Student: A tyrosine sits on a strand within this binding site, on an HMA domain-containing protein from Treponema. The binder is an antibody Fv.

Target: MEQKIYVAGMTGSEDEQKTAAAVSAVAGVKRCVVNFEKAQVFVDYDENTADIEKTIRDAISSCGFDVLG

Starting binder: VH: QVQLQQSGAELAKPGASVNLSCKASGYTFTDYAMHWVKQRPGQGLEWIGYIIPREDFISYNQQFKDKATLTADKSSSTAYMQLSRLTYEDSSVYYCARFNFDSYKKKEYEDVWGTGTTVTVSS VL: DVLMTQIPLSLPVSLGDQASISCRSSQNLSESGGFTYLEWYLQKPGQSPKLLIYKVSNRASGVPDRFSGSGSGTDFTLKISRVEAEDLGVYYCFQDFGDEDTFGSGTKLEIK

Tutor: That tyrosine is Y6. Binder residues carry HC or LC, for heavy or light chain, and unprefixed residues are the target's. Numbering is sequential along each chain. All structures and binding effects here are computed, not measured. Each variant is compared with the parent, the best design so far.

Student: How's binding affected by F to N at LC position 35?

Tutor: Negatively, in the prediction. LC F35 lies against E2, R31, V33, F42, V43 and D44. The asparagine variant cannot be placed reliably, so lost packing is only a plausible explanation.

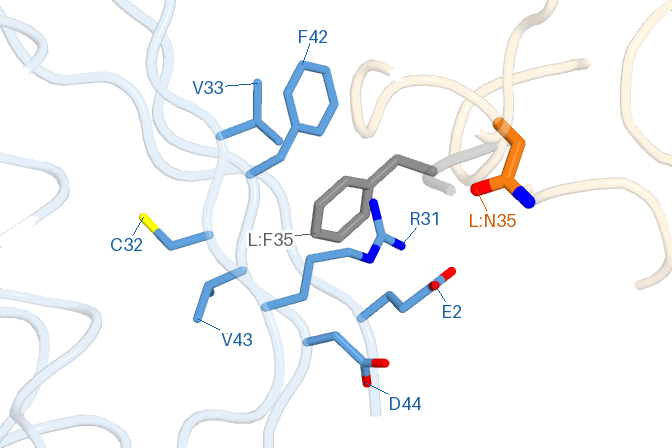
F to N at LC position 35 near R31, V33 and F42, with the old side chain gray, the new orange and target residues blue. Here and below, any dashes link polar atoms that lie close in one sampled model; some don't hold up in repeat predictions, and the text doesn't count them.

Student: Would I to L at HC position 52 raise or lower binding?

Tutor: Raise it, the model predicts, and this becomes the parent. Both isomers touch Y6 and L68. Leucine's different branching may let neighbors settle: HC R54 gains a hydrogen bond to the V67 backbone, though the LC loses some contact.

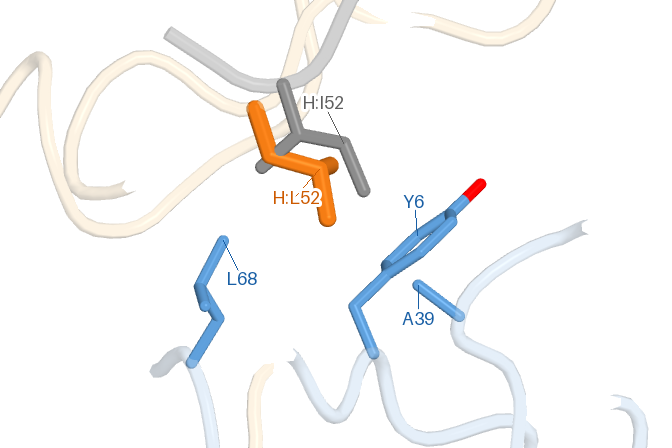
I to L at HC position 52, near Y6 and L68.

Student: What happens to affinity with A to P at HC position 33 and E to D at HC position 55?

Tutor: Predicted affinity rises sharply, and both are kept. Proline retains alanine's Y6 contact and may stiffen its loop. The shorter aspartate still touches A8, escapes the like charge of D66 and hydrogen-bonds to the G9 backbone. Neither edit can take sole credit.

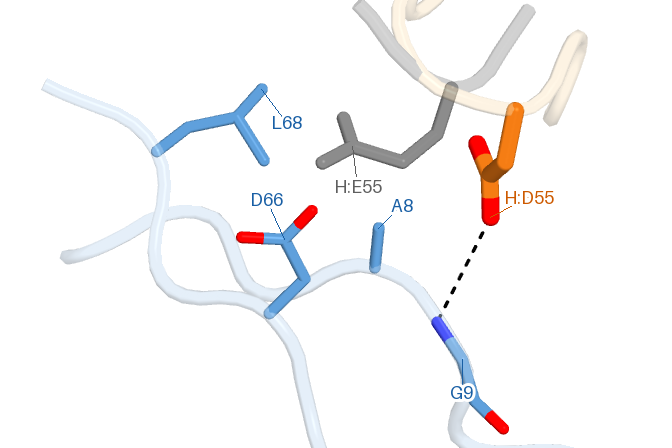
E to D at HC position 55, near A8, G9 and D66.

Student: Following D to N at HC position 55 and Y to H at HC position 104, how does the binder compare?

Tutor: It is predicted to bind comparably, so the parent stays. Asparagine keeps A8 but loses the G9 bond. Histidine keeps E53 and trades K54 and R57 for M1.

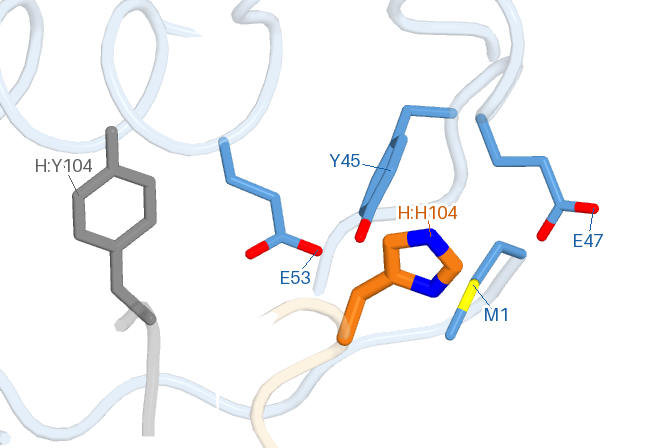
Y to H at HC position 104, near M1 and E53, with the old binder overlaid on the new pose.

Student: Is F to Y at HC position 57 predicted to be an improvement?

Tutor: No, a large step backward. The ring still rests on E37, K38 and A39, and even gains a hydrogen bond to the E37 backbone. Elsewhere, HC Y104 loses K54 and HC K107 loses its E53 salt bridge, so accommodating the hydroxyl may shift the binder.

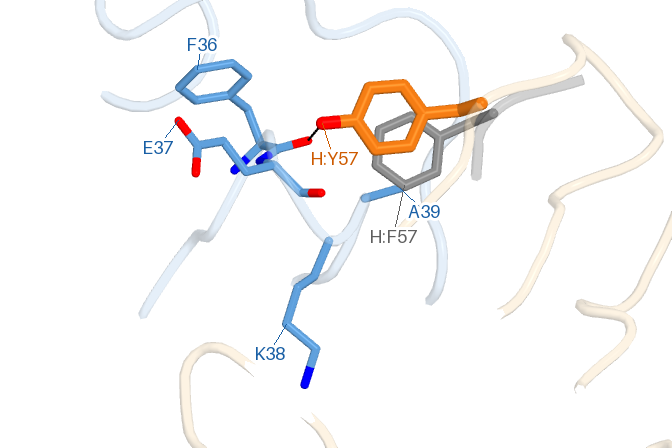
F to Y at HC position 57, near E37, K38 and A39.

Student: Before I order F to L at LC position 35, does it hurt binding?

Tutor: Yes, predicted binding suffers. Of the broad patch under the phenylalanine, leucine reaches only F42. Hydrophobicity alone apparently cannot replace the ring's reach.

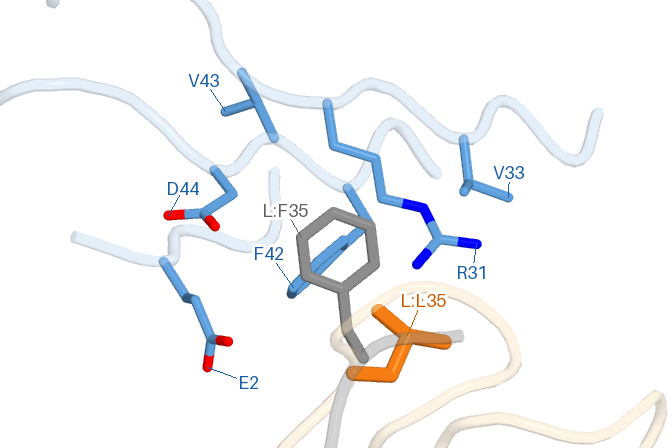
F to L at LC position 35, near R31, V33 and F42.

Student: How's binding affected by Y to R at HC position 50 with D to N at HC position 55?

Tutor: Negatively, as modelled. Arginine preserves tyrosine's Y6 contact and bond to the K38 backbone, but brings positive charge near that lysine. Asparagine again loses the G9 bond. Repulsion is a plausible cause, though neither edit is isolated.

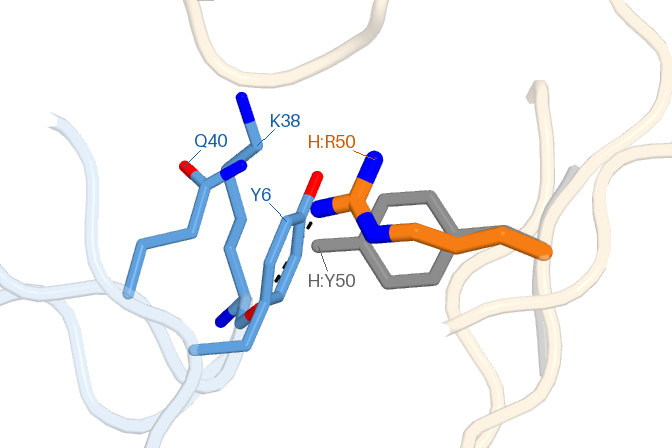
Y to R at HC position 50, near Y6 and K38.

Student: Would G to Q at LC position 98 raise or lower binding?

Tutor: Neither, by prediction, so glycine stays. Its backbone bond to K38 disappears, but LC D99 forms one instead, perhaps compensating. Glutamine finds no lasting partner.

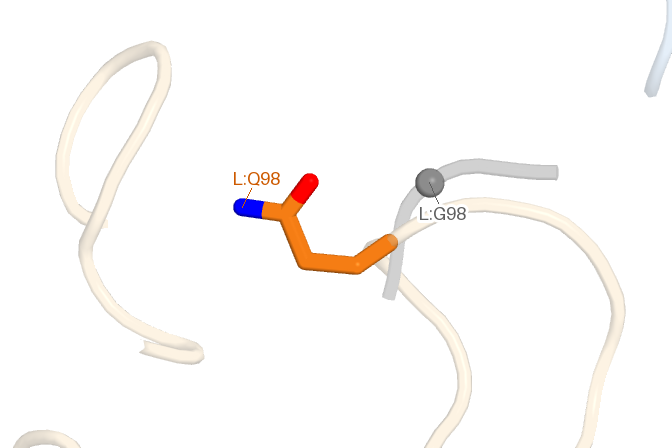
G to Q at LC position 98, with no target residue close enough to draw.

Student: What happens to affinity with D to E at HC position 102?

Tutor: Computed affinity rises, making this the parent. Glutamate still touches Q3 but loses aspartate's backbone bond to it, while HC D31 gains contact with G69. These contacts don't clearly explain the gain.

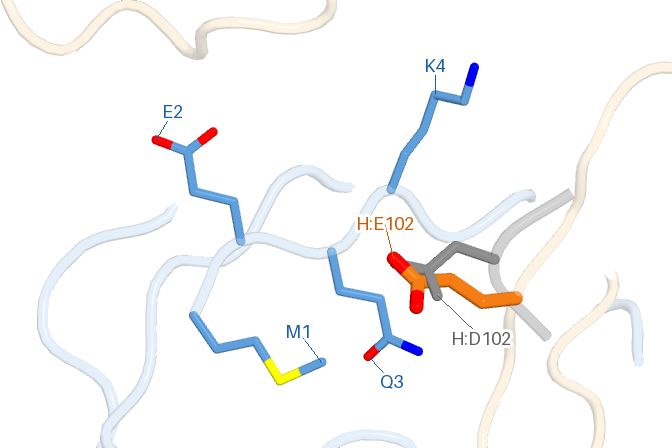
D to E at HC position 102, near Q3 and K4.

Student: Following G to E at LC position 34 and F to G at LC position 35, how does binding compare?

Tutor: It is predicted to be similar, and neither is kept. The ring's packing largely vanishes, while glutamate replaces a backbone bond to R31 with a K4 salt bridge and contact with V33 and F42. It may be covering for the missing ring.

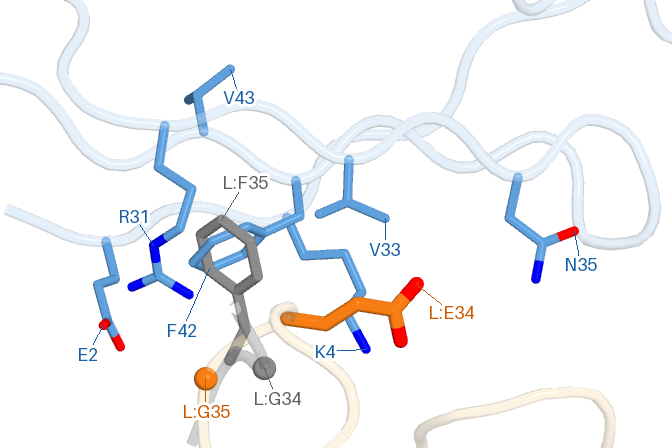
G to E at LC position 34 and F to G at LC position 35, near K4, V33 and F42.

Student: Is E to W at HC position 102 predicted to improve on the parent?

Tutor: No, it is far worse. Tryptophan keeps the Q3 contact, adds a hydrogen bond there and reaches M1, but HC S103 loses G69. Its bulk or the lost charge may outweigh those additions.

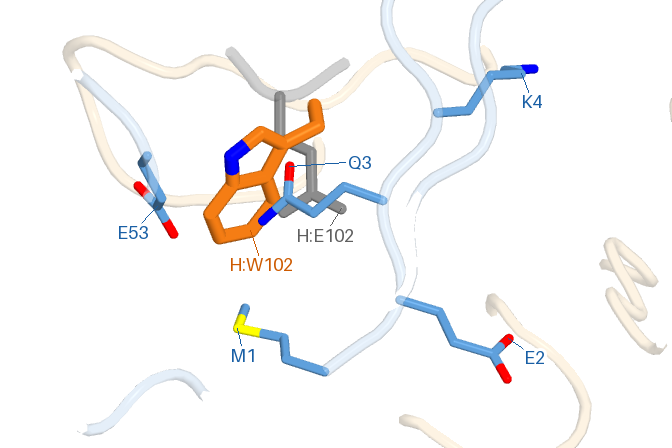
E to W at HC position 102, near M1 and Q3.

Student: Before I order S to F at HC position 103, does it hurt binding?

Tutor: No, it is essentially neutral in the model, and serine stays. Phenylalanine exchanges G69 for I5, E53, I56, R57 and V67. The contacts don't explain why this wider packing brings no benefit.

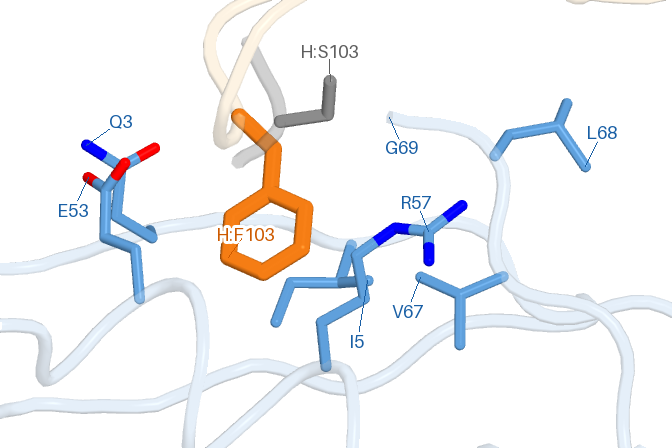
S to F at HC position 103, near I5, E53, R57 and V67.

Student: How's binding affected by D to V at HC position 55?

Tutor: Very negatively, the prediction says. Valine keeps A8 and loses the G9 bond. Asparagine loses that bond too, within a neutral pair, so the larger problem may be a branched, nonpolar group beside this loop's polar backbone.

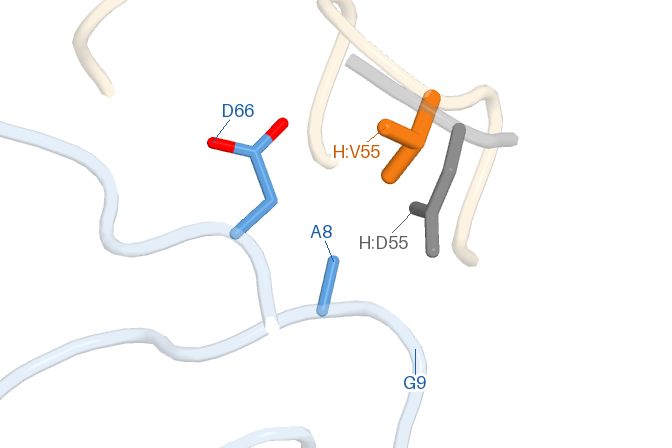
D to V at HC position 55, near A8 and G9.

Student: Would K to S at HC position 106 with T to N at LC position 36 raise or lower binding?

Tutor: They are expected to lower it. Serine loses lysine's glancing contact with G69, and asparagine loses threonine's backbone bond to E2. Either could contribute.

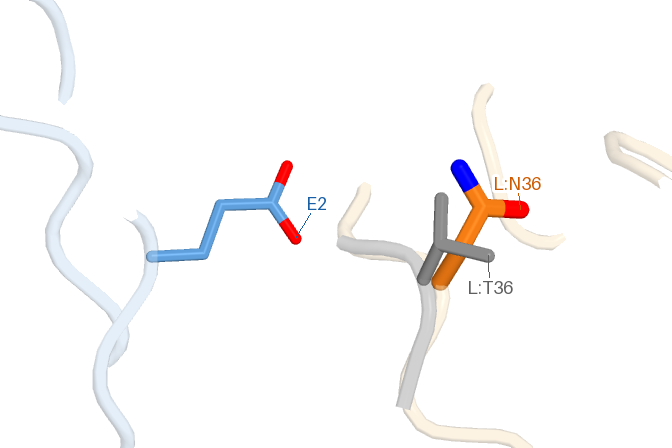
T to N at LC position 36, near E2.

Student: What happens to affinity with Y to F at LC position 37?

Tutor: Predicted affinity holds steady, and tyrosine stays. Hydrogen bonds to the backbone of E2, Q3 and K4 vanish, but the ring still lies against those residues and F42. Packing seems to matter more than the hydroxyl.

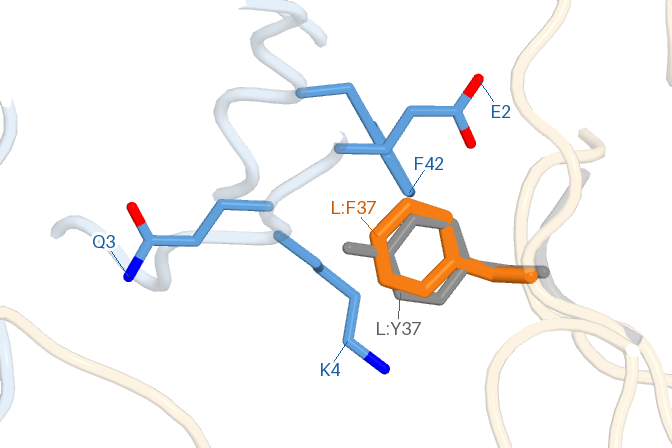
Y to F at LC position 37, near E2, Q3, K4 and F42.

Student: Following T to V at LC position 36 and F to W at LC position 97, how does binding compare?

Tutor: Modelled binding is comparable, so the parent stands. Valine loses the E2 bond, and tryptophan leaves F42 and merely grazes K38. New LC D96 bonds to K38 and Q40 may offset this.

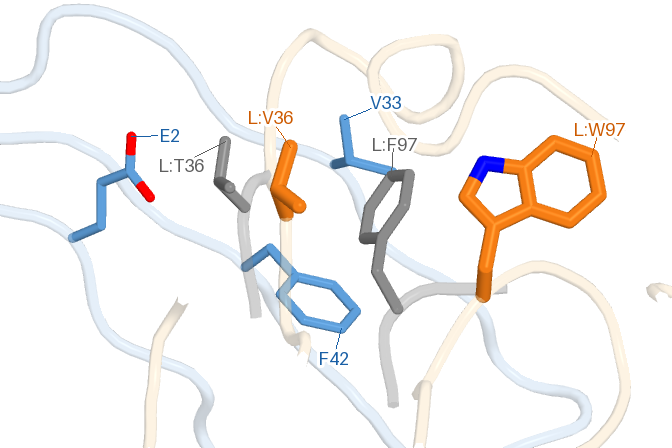
T to V at LC position 36 and F to W at LC position 97, with E2, V33 and F42.

Student: Is R to N at HC position 54 predicted to be an improvement?

Tutor: No, a step backward. Asparagine keeps L68 but loses the packing and salt bridge with D66, suggesting that this acid favors a long, positive partner.

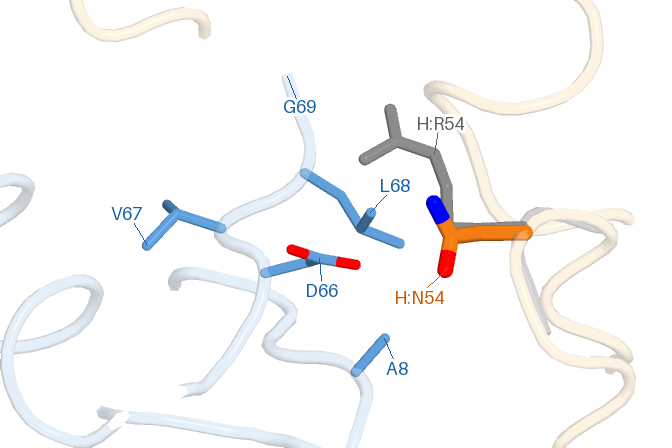
R to N at HC position 54, near D66 and L68.

Student: Before I order E to D at LC position 100, does it hurt binding?

Tutor: No, it is predicted to be neutral, and it isn't kept. Either acid only brushes K38, so length probably matters little.

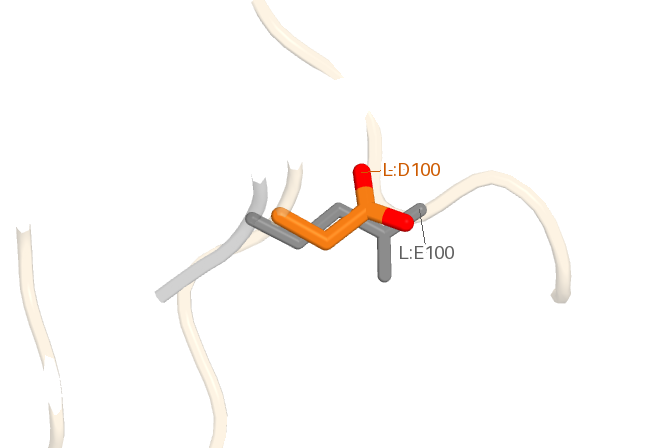
E to D at LC position 100, with no target residue close enough to draw.

Student: Which design comes out best?

Tutor: The one with four HC edits: A to P at position 33, I to L at 52, E to D at 55 and D to E at 102. It is predicted to bind far better than the start.

Final binder: VH: QVQLQQSGAELAKPGASVNLSCKASGYTFTDYPMHWVKQRPGQGLEWIGYILPRDDFISYNQQFKDKATLTADKSSSTAYMQLSRLTYEDSSVYYCARFNFESYKKKEYEDVWGTGTTVTVSS VL: DVLMTQIPLSLPVSLGDQASISCRSSQNLSESGGFTYLEWYLQKPGQSPKLLIYKVSNRASGVPDRFSGSGSGTDFTLKISRVEAEDLGVYYCFQDFGDEDTFGSGTKLEIK

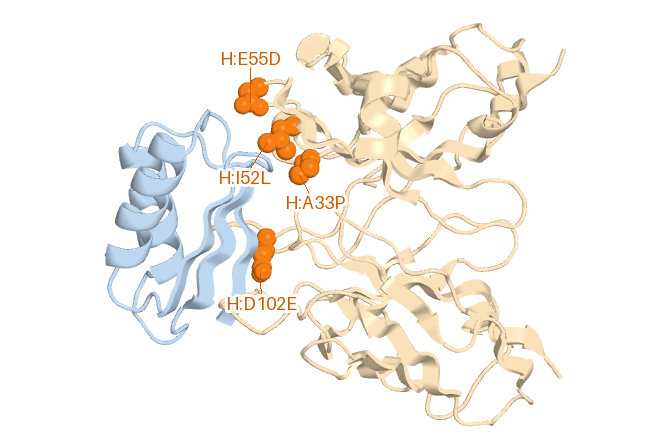
The final complex, with the target pale blue, the binder pale orange and side chains that differ from the start as orange spheres.

Student: So what does this target want from a binder?

Tutor: The predictions favor hydrophobic packing around Y6 and L68, supplied by HC P33, HC Y50, HC L52 and HC F101. Around F42 they favor aromatic rings at LC positions 35 and 37, although glycine at 35 is tolerated alongside LC E34. Near D66 they favor positive HC R54, with short, polar HC D55 facing A8 and G9. Glutamate suits HC position 102 beside Q3, and phenylalanine suits HC position 57 against E37 to A39. LC D96 and LC D101 pair with K4 and K38, though no variant tests them.

On the HC, the predictions argue against tyrosine at 57, valine at 55, tryptophan at 102, asparagine at 54 and, less certainly, positive charge at 50. On the LC, they discourage shrinking position 35 on its own.